# Substitutions in an antibody Fv modelled against a DNA alkylation repair enzyme

Target, a Lactobacillaceae DNA alkylation repair enzyme or one domain of it: MRATDKWVRRVGIMLQLGWKERTDSQYLQTAILANQGDEDFFIQKAIGWALRDYSKVNPEWVRTFVANHALSALAQREGCKYL

Starting antibody Fv: VH: EVQLQESGPSLVKPSQTLSLTCSVTGDSITSGFWSWIRKFPGNKLEYMGYINFGGSTYYHPSLKSRISITRDTSKNQHYLQLSSVTTEDTATYYCANLARFYWGEGTLVTVSA VL: DIVLTQSPATLSVTPGDSVSLSCRASQSVSDFLHWYQQKSHESPRLLIKYAKTLASGIPSRFSGSGSGTDFTLSINSVETEDFGMYFCQQANSGPSTFGGGTKLEIK

Predicted starting complex, target first:
């Protein structure tokens, strides 16, 4: 049950992987902030991946987001990998 | 809980370097973003820069030639250095973690001959 | 940098009055606007986060509204401990920026 639920939430966070400039940053921030306090490793990894992917085309947005919102150490490190 | 405290000289002479320490307890500076903000007479707040969990820094362009932010993770402290100060640098200096809404108590630094 | 314009600069009221403080952003900051109270010689105290969410331990007479460029902090029935400075902070774009503040003072 919880594994299925977390995988649905993980898919929601990662929905826009590869969308580049077409990424909806409002959707992305909503998805991340809804899962901000979740301690699940795969949820936090998904947050990091989504931020890292978007940082390839909009690095300033990602820098601002991670500086201004509380994220896990995992999500911060993974999201900022190329920054 | 989490506490941030600024320390350093309250009086600095023009052309010298302003140096402040932020001591953090209750959280590790190897997580999150740790910022310096100053409040001028007249209540204007200015974001100065940060040092992050991995030691990467950001400096506001208006200060980039004069500012340095460093850290010592073993002491859980981060540091502000602002070179070549003038009387216009007189302000109350805060360290903060804005994402988590942590602010230090602030320390007034006066730049005067 | 995003400019936050607060109005009025000073608001003089009697305890029991209800007031609204304005913060206007030079461009959209979405919901990433926070409100602080700061009394003399104290650090800023978070009141409202993300435009509308009451911070922990803050009385329910405080509320926030708005999105995008126009934001309002409301205080229903001002109490004597509410006098002081109020400022907004945007956390959406570039370096974080702050409003010039509204001073709430006793009439």
């Amino acid at each position: 049950m919880r594994a299925t639920d977390k995988w649905v939430r993980r898919v929601g966070i990662m929905l826009q992987l590869g969308w580049k400039e077409r990424t909806d940053s409002q959707y992305l921030q909503t998805a991340i902030l809804a899962n901000q306090g979740d301690e699940d490793f795969f949820i936090q990894k998904a947050i990091g991946w989504a931020l890292r992917d978007y940082s390839k085309v909009n690095p300033e947005w990602v820098r601002t987001f991670v500086a201004n919102h509380a994220l896990s150490a995992l999500a911060q490190r993974e999201g900022c990998k190329y920054l | 809980e989490v506490q941030l405290q600024e320390s350093g000289p309250s009086l600095v002479k023009p052309s010298q370097t302003l140096s402040l320490t932020c001591s953090v307890t209750g959280d590790s500076i190897t997580s999150g973003f740790w910022s310096w903000i100053r409040k001028f007479p007249g209540n204007k707040l200015e974001y100065m820069g940060y040092i992050n969990f991995g030691g990467s820094t950001y400096y506001h362009p208006s200060l980039k030639s004069r500012i340095s932010i460093t850290r010592d993770t073993s002491k859980n402290q981060h540091y502000l250095q602002l070179s070549s100060v003038t009387t216009e640098d007189t302000a109350t200096y805060y360290c903060a973690n804005l994402a988590r809404f942590y602010w230090g108590e602030g320390t007034l630094v006066t730049v005067s001959a | 940098d995003i400019v936050l314009t607060q109005s009025p600069a000073t608001l003089s009221v009697t305890p029991g009055d209800s007031v609204s403080l304005s913060c206007r952003a030079s461009q959209s900051v979405s919901d990433f606007l926070h409100w602080y109270q700061q009394k003399s010689h104290e650090s800023p105290r978070l009141l409202i986060k993300y435009a509308k969410t009451l911070a922990s331990g803050i009385p329910s007479r405080f509320s926030g509204s708005g999105s995008g460029t126009d934001f309002t902090l409301s205080i229903n029935s001002v109490e004597t401990e509410d006098f002081g400075m109020y400022f907004c902070q945007q956390a959406n774009s570039g370096p974080s920026t702050f409003g010039g503040g509204t001073k709430l003072e006793i009439k």

Heavy- and light-chain residues carry the prefixes H: and L:, and target residues carry none. Numbering is sequential along each chain. All structures and outcomes were computed, and none was measured in an assay.

The site centred on a target loop containing His69 and Ala70, flanked by helices. The heavy chain covered Val66 and Ala67 with H:Phe33, Asn68 to Ala70 with H:Ala99 and H:Arg100, and Gln76, Arg77 and Cys80 with H:Phe53. The light chain reached Gln26, Gln29, Leu33, Asn68 and His69. Each candidate was built on the best design so far, and only improvements were carried forward.

## 1. L:Tyr50His and L:Asn92Tyr

With L:Tyr50His and L:Asn92Tyr in place, the binder was predicted to underperform the starting design. L:Tyr50, in CDR-L2, had packed against Leu33 and His69 and hydrogen-bonded to His69, whereas the shorter histidine only grazed both. L:Tyr92 remained peripheral. H:Tyr50 gained packing on Ala67, but hydrogen bonds from H:Arg100 to the Leu71 backbone and from the L:Ala91 backbone to Asn68 disappeared.

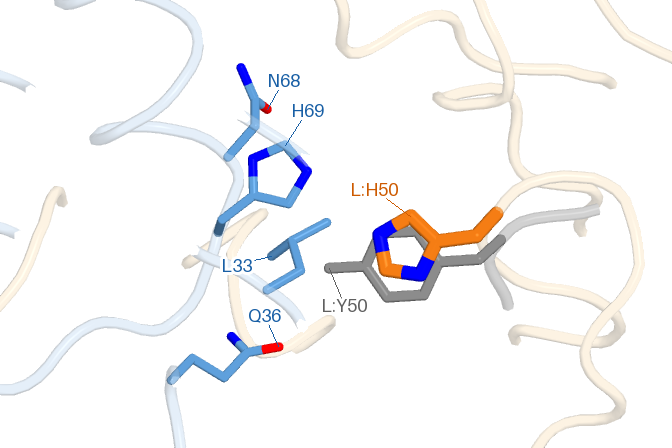
L:Tyr50His near Leu33, Gln36, Asn68 and His69, with the old side chain gray, the new one orange and target residues blue. Dashes in these pictures mark polar contacts in a single prediction; some don't hold up in repeat predictions, and the text doesn't count them.

## 2. H:Phe33Tyr and L:Ala91Asn

For H:Phe33Tyr with L:Ala91Asn, modelled binding suffered severely, and no reliable complex emerged. The first substitution added a hydroxyl to the CDR-H1 ring lying on Val66 and Ala67. The second enlarged a CDR-L3 residue that sat close against Asn68. Crowding was possible, but this candidate alone could not separate the two.

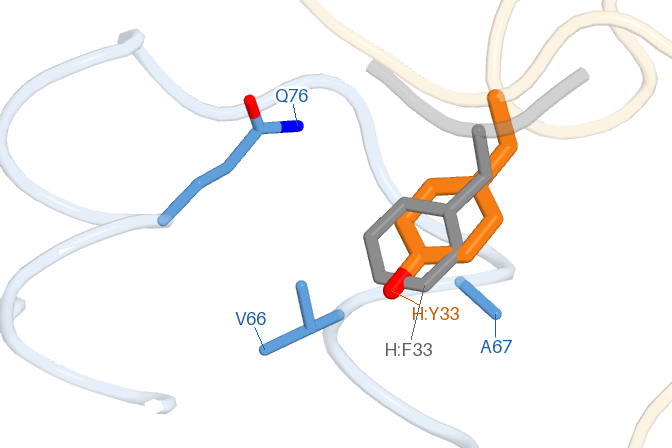
H:Phe33Tyr near Val66, Ala67 and Gln76.

## 3. H:Phe33Tyr and L:Asn92His

Introduced together, H:Phe33Tyr and L:Asn92His were a predicted improvement, and both were carried forward. Tyrosine preserved the aromatic packing on Val66 and Ala67, while histidine, like asparagine, only brushed Thr64 and Asn68. These unchanged contacts did not explain the gain. The tolerance of H:Tyr33 did point to L:Ala91Asn as the likelier liability in candidate 2.

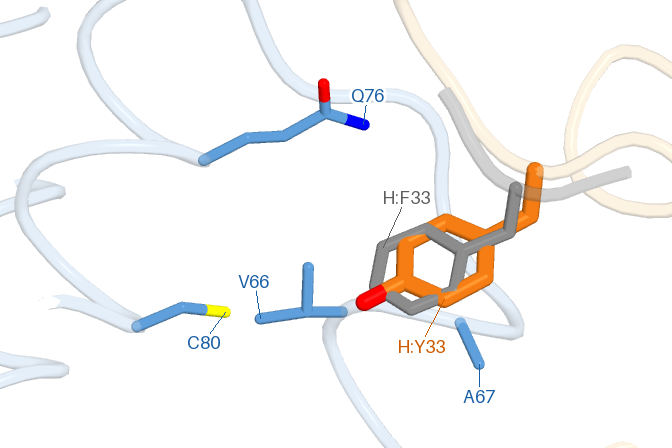
H:Phe33Tyr near Val66, Ala67, Gln76 and Cys80.

## 4. H:Gly32Gln and L:Ala91Thr

Relative to the best design so far, H:Gly32Gln and L:Ala91Thr made a poorer predicted binder. The backbone hydrogen bond from H:Gly32 to Gln76 was lost, although neighbouring H:Ser31 formed one instead. L:Thr91 still packed on Asn68, but its backbone bonded to His69 in place of Asn68, and L:Ser30 lost its bond to Gln29. Enlarging these small residues may have displaced closely fitted loops.

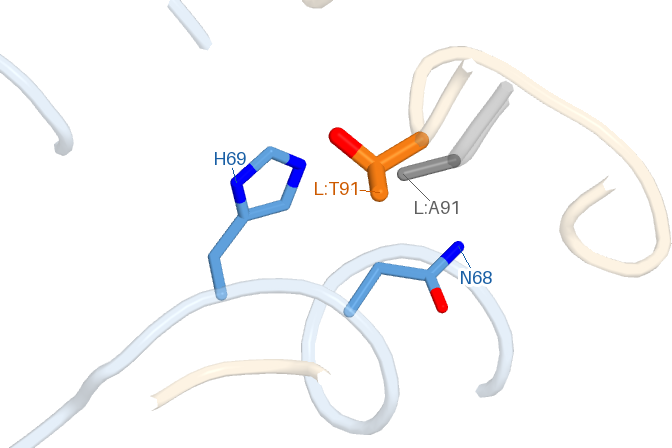
L:Ala91Thr near Asn68 and His69.

## 5. H:Ser31Lys and H:Ala99Leu

The variant with H:Ser31Lys and H:Ala99Leu was expected to bind far less avidly than the best design so far, and could not be placed with confidence. H:Ser31 had made only marginal contact with Ala73 and Gln76. H:Ala99, in CDR-H3, had lain directly against Asn68 and His69, where a branched leucine might not fit.

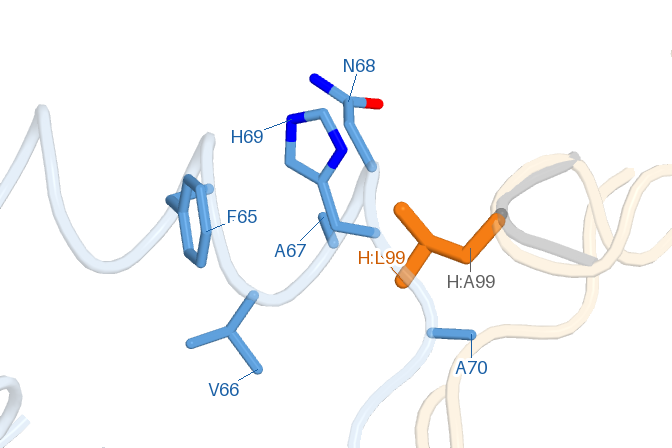
H:Ala99Leu laid onto the earlier design's pose, near the target stretch from Phe65 to Ala70.

## 6. H:Ala99His and H:Arg100Ile

The interaction made by the variant with H:Ala99His and H:Arg100Ile lost much of its predicted strength, leaving no dependable pose. Histidine put a ring where a methyl group had met Asn68 and His69. Isoleucine replaced the long, charged side chain that had rested on Ala70. Either could have spoiled the fit of CDR-H3 to the target loop.

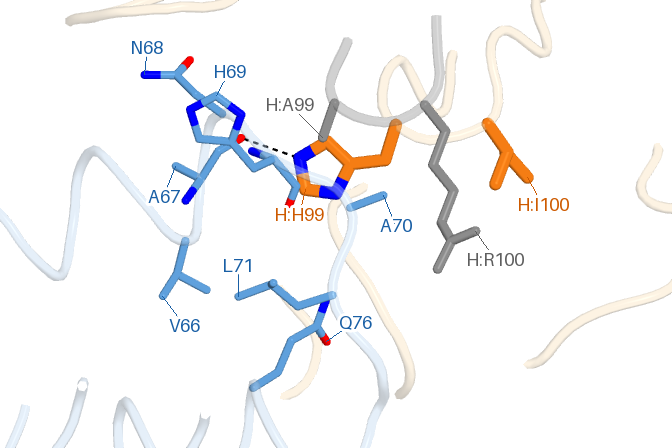
H:Ala99His and H:Arg100Ile near Val66 to Leu71 and Gln76.

## 7. H:Ala99Pro

With H:Ala99Pro in place, the binder was predicted to outbind the best design so far, and the substitution was kept. Proline retained the packing on Asn68 and His69 and extended it to Ala70, although L:Ser30 lost its hydrogen bond to Gln29. Its compact ring probably added surface without projecting as far as leucine or histidine, and may also have stiffened CDR-H3.

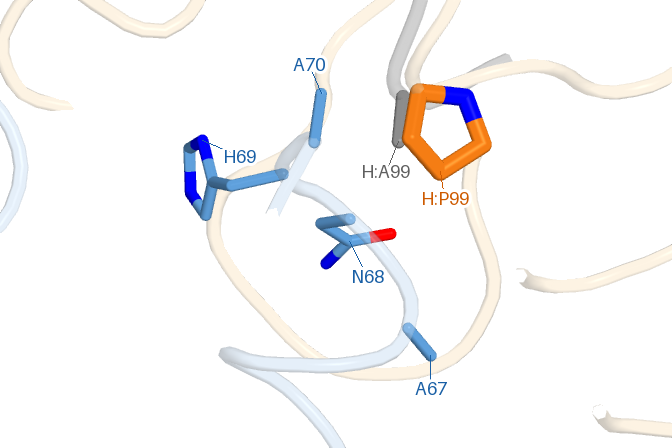
H:Ala99Pro near Ala67, Asn68, His69 and Ala70.

## 8. L:Tyr50Trp

In the case of L:Tyr50Trp, computed binding deteriorated sharply, and the binder's placement became uncertain. Tyrosine had both packed against His69 and hydrogen-bonded to it. Tryptophan is wider and lacks the terminal hydroxyl, so aromatic character alone appeared insufficient here.

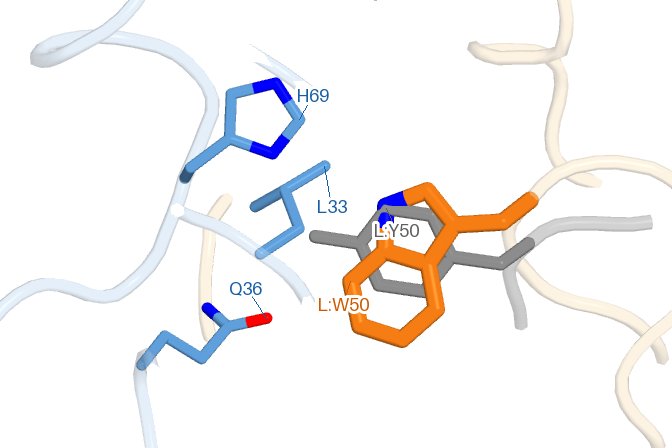
L:Tyr50Trp near Leu33, Gln36 and His69.

## 9. H:Ser31Lys

Introduced alone, H:Ser31Lys was a neutral change for predicted binding and was not retained. Lysine packed on Ala73, which serine had only grazed, but the added contact brought no evident benefit. This tolerance suggested that H:Ala99Leu had been the main problem in candidate 5.

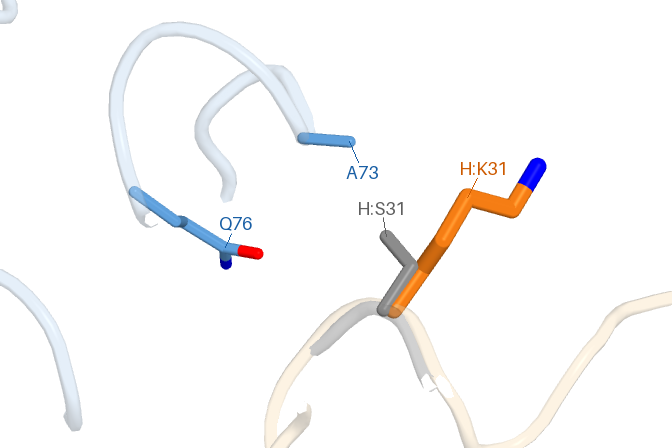
H:Ser31Lys near Ala73 and Gln76.

## 10. H:Ser31Arg and H:Tyr33Asn

Against the best design so far, H:Ser31Arg and H:Tyr33Asn made a much poorer binder in the model. Arginine only skimmed Gln76. Asparagine, small and polar, reduced the packing on Val66 and Ala67 to glancing contact. Since H:31 had already accepted a long cationic side chain, removal of the ring from this nonpolar patch was the likelier cause.

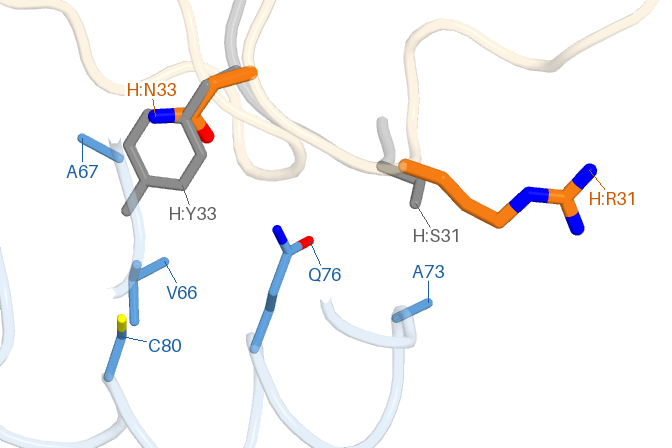
H:Tyr33Asn and H:Ser31Arg near Val66, Ala67, Ala73, Gln76 and Cys80.

## 11. H:Ser31Leu and L:Tyr50Asn

The variant carrying H:Ser31Leu and L:Tyr50Asn was predicted to bind much less avidly than the best design so far, with no well-defined complex. Leucine altered a peripheral position, whereas asparagine removed the ring that had lain against His69. Although asparagine can form hydrogen bonds, it was probably too short to stand in for tyrosine.

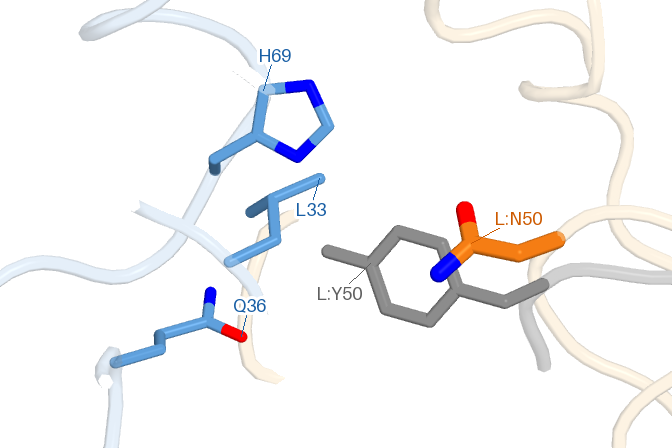
L:Tyr50Asn near Leu33, Gln36 and His69.

## 12. L:His92Tyr and L:Ser93Arg

The modelled interaction of the variant with L:His92Tyr and L:Ser93Arg lost strength against the best design so far. Both CDR-L3 positions stayed in only faint contact with Thr64 and Asn68, and L:92 no longer brushed Gln26. L:Tyr50 even regained packing on Leu33. The contacts offered no clear reason for the decline.

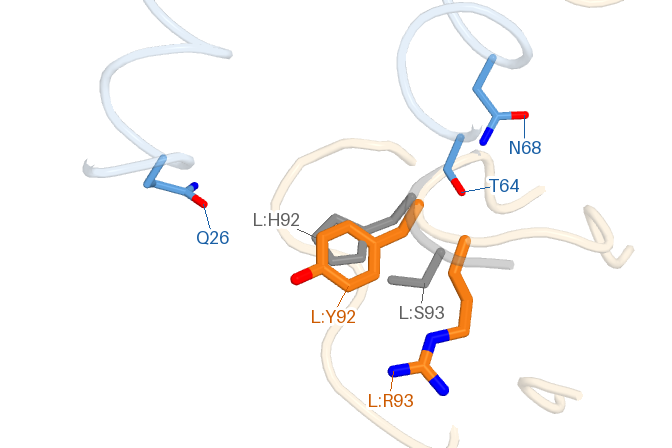
L:His92Tyr and L:Ser93Arg near Gln26, Thr64 and Asn68.

## 13. H:Gly32Lys

With H:Gly32Lys in place, the binder was predicted to fall far short of the best design so far, and it adopted no trustworthy pose. Glycine had hydrogen-bonded to Gln76 through its backbone. Together with candidate 4, this suggested that the bond relied on a close approach or a loop conformation that larger residues disfavoured.

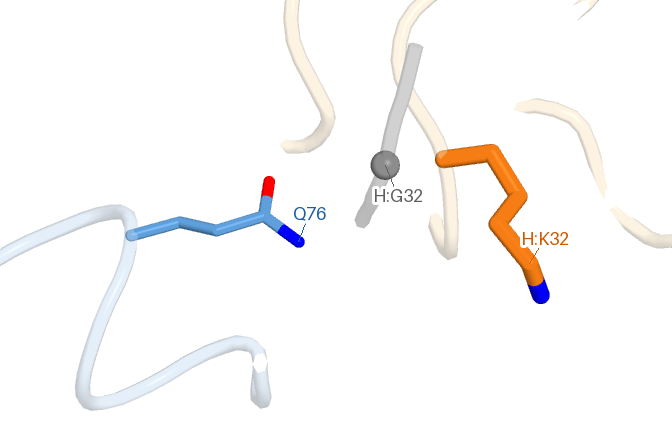
H:Gly32Lys near Gln76.

## 14. H:Tyr33Gln

For H:Tyr33Gln, predicted binding suffered heavily, and no convincing arrangement of the complex remained. Glutamine is longer than the asparagine of candidate 10, but likewise offers a polar amide in place of a broad ring. Val66 and Ala67 appeared to need the flat, largely nonpolar face supplied by tyrosine or phenylalanine.

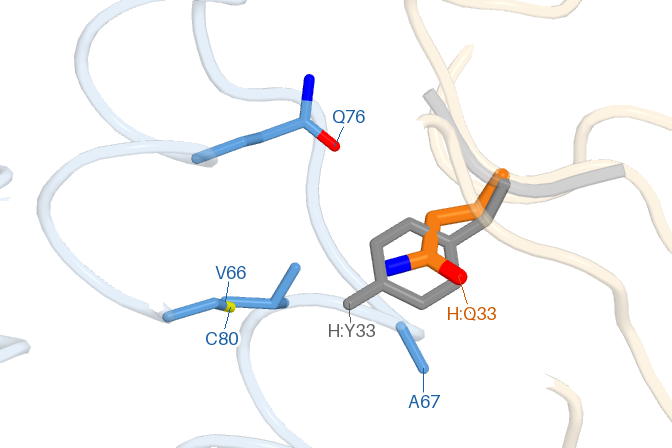
H:Tyr33Gln near Val66, Ala67, Gln76 and Cys80.

## 15. L:Phe32Leu and L:Ser96Thr

Introduced into this binder, L:Phe32Leu and L:Ser96Thr improved computed binding, and both were carried forward. Leucine, in CDR-L1, kept the packing on Gln29 and His69 but gave up Leu33, which L:Tyr50 now covered. Threonine lightly touched Asn68, where serine had made no steady contact. L:Ser30 recovered hydrogen bonds to Gln26 and Gln29. The smaller leucine may have let the light chain settle better, although neither substitution was tested alone.

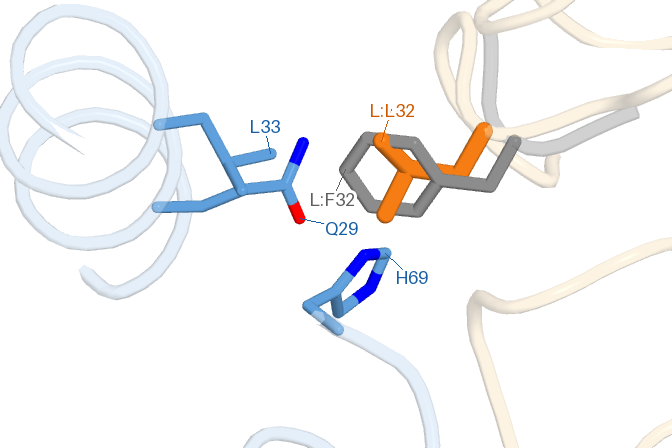
L:Phe32Leu near Gln29, Leu33 and His69.

## 16. H:Arg100Lys and L:Tyr50Ala

Relative to the best design so far, H:Arg100Lys and L:Tyr50Ala gave a far weaker predicted binder. Lysine kept the positive charge but hardly reached Ala70. L:Tyr50 had by then packed on Leu33 and His69 and hydrogen-bonded to Gln36 and His69, and alanine kept none of these contacts. That larger loss probably mattered more, though both could have contributed.

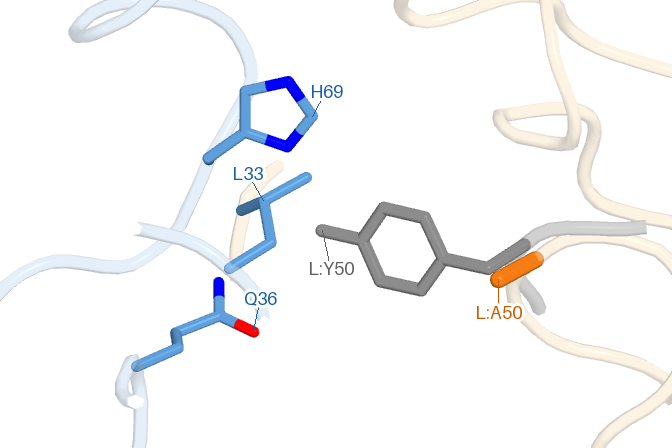
L:Tyr50Ala near Leu33, Gln36 and His69.

## 17. H:Gly32Ile and L:Tyr50Met

The variant with H:Gly32Ile and L:Tyr50Met was expected to bind far more weakly than the best design so far. Isoleucine packed on Gln76 but forfeited the backbone hydrogen bond, and H:Phe53 lost its packing on Gln76 and Cys80. Methionine, flexible and without a hydroxyl, merely grazed Leu33. L:Ser30 also lost its bond to Gln26. A restored bond from H:Arg100 to the Leu71 backbone evidently did not compensate.

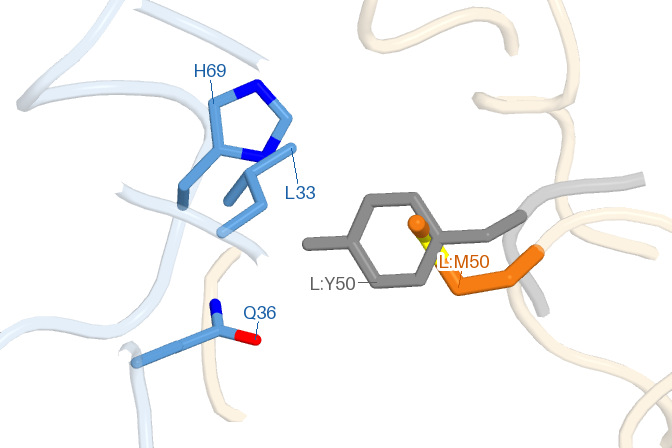
L:Tyr50Met near Leu33, Gln36 and His69.

## 18. H:Tyr33Phe and H:Pro99Leu

The interaction made by the variant with H:Tyr33Phe and H:Pro99Leu weakened greatly in the prediction, and no reliable pose was found. Phenylalanine had packed on Val66 and Ala67 in the starting design, so it was the less likely cause. Leucine displaced the proline fitted against Asn68, His69 and Ala70 and, as in candidate 5, was probably too bulky.

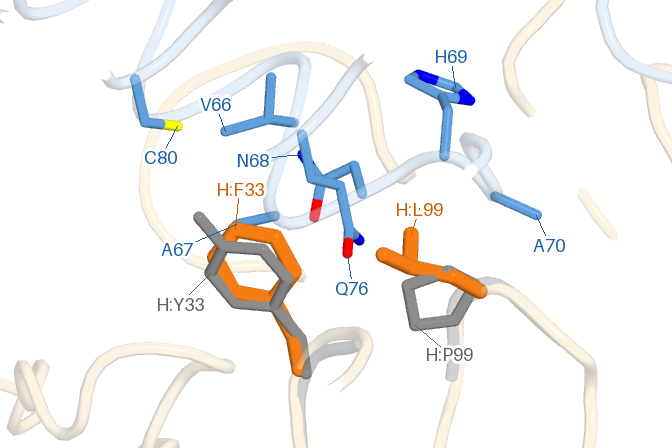
H:Pro99Leu and H:Tyr33Phe laid onto the earlier design's pose, near Val66 to Ala70, Gln76 and Cys80.

## The resulting design and the target's preferences

Candidate 15 was the best design overall, with a confidently modelled interface and far better predicted binding than the start. It carried H:Phe33Tyr, H:Ala99Pro, L:Phe32Leu, L:Asn92His and L:Ser96Thr.

Final sequence: VH: EVQLQESGPSLVKPSQTLSLTCSVTGDSITSGYWSWIRKFPGNKLEYMGYINFGGSTYYHPSLKSRISITRDTSKNQHYLQLSSVTTEDTATYYCANLPRFYWGEGTLVTVSA VL: DIVLTQSPATLSVTPGDSVSLSCRASQSVSDLLHWYQQKSHESPRLLIKYAKTLASGIPSRFSGSGSGTDFTLSINSVETEDFGMYFCQQAHSGPTTFGGGTKLEIK

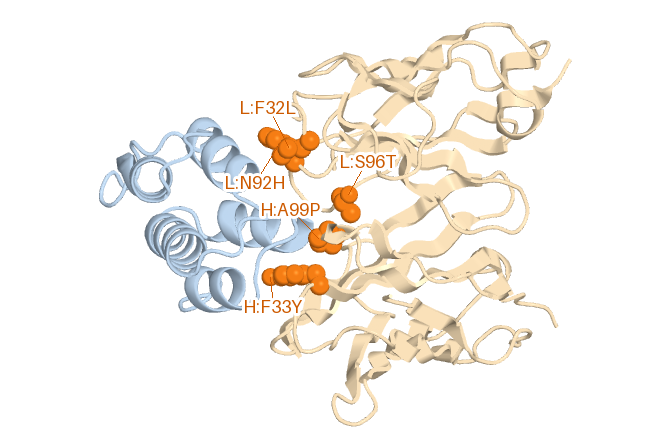
The whole final complex, with the target pale blue, the binder pale orange and side chains that differ from the start shown as orange spheres.

The predictions favoured a close fit around Asn68, His69 and Ala70. This meant a compact residue at H:99, preferably proline, with arginine at H:100 on Ala70 and alanine at L:91 presenting its backbone to Asn68 and His69. They consistently favoured tyrosine at L:50, which combined packing on Leu33 and His69 with hydrogen bonds to Gln36 and His69.

On the flanking helices, the models favoured an aromatic ring at H:33 over Val66 and Ala67, glycine at H:32 for the backbone bond to Gln76, and leucine at L:32 against Gln29 and the adjacent His69. H:Phe53 on Gln76, Arg77 and Cys80, H:Tyr50 on Ala67, and L:Ser30 bonded to Gln26 and Gln29 completed the interface but were never varied. L:His92 and L:Thr96 were peripheral and arrived in pairs with other substitutions, so their own value remained uncertain.

The predictions argued against replacing L:Tyr50, putting polar amides at H:33, enlarging H:32 or L:91, and placing leucine or histidine at H:99, although several of these changes were tested only in pairs. Longer side chains at the edges, at H:31 and L:93, brought no predicted gain.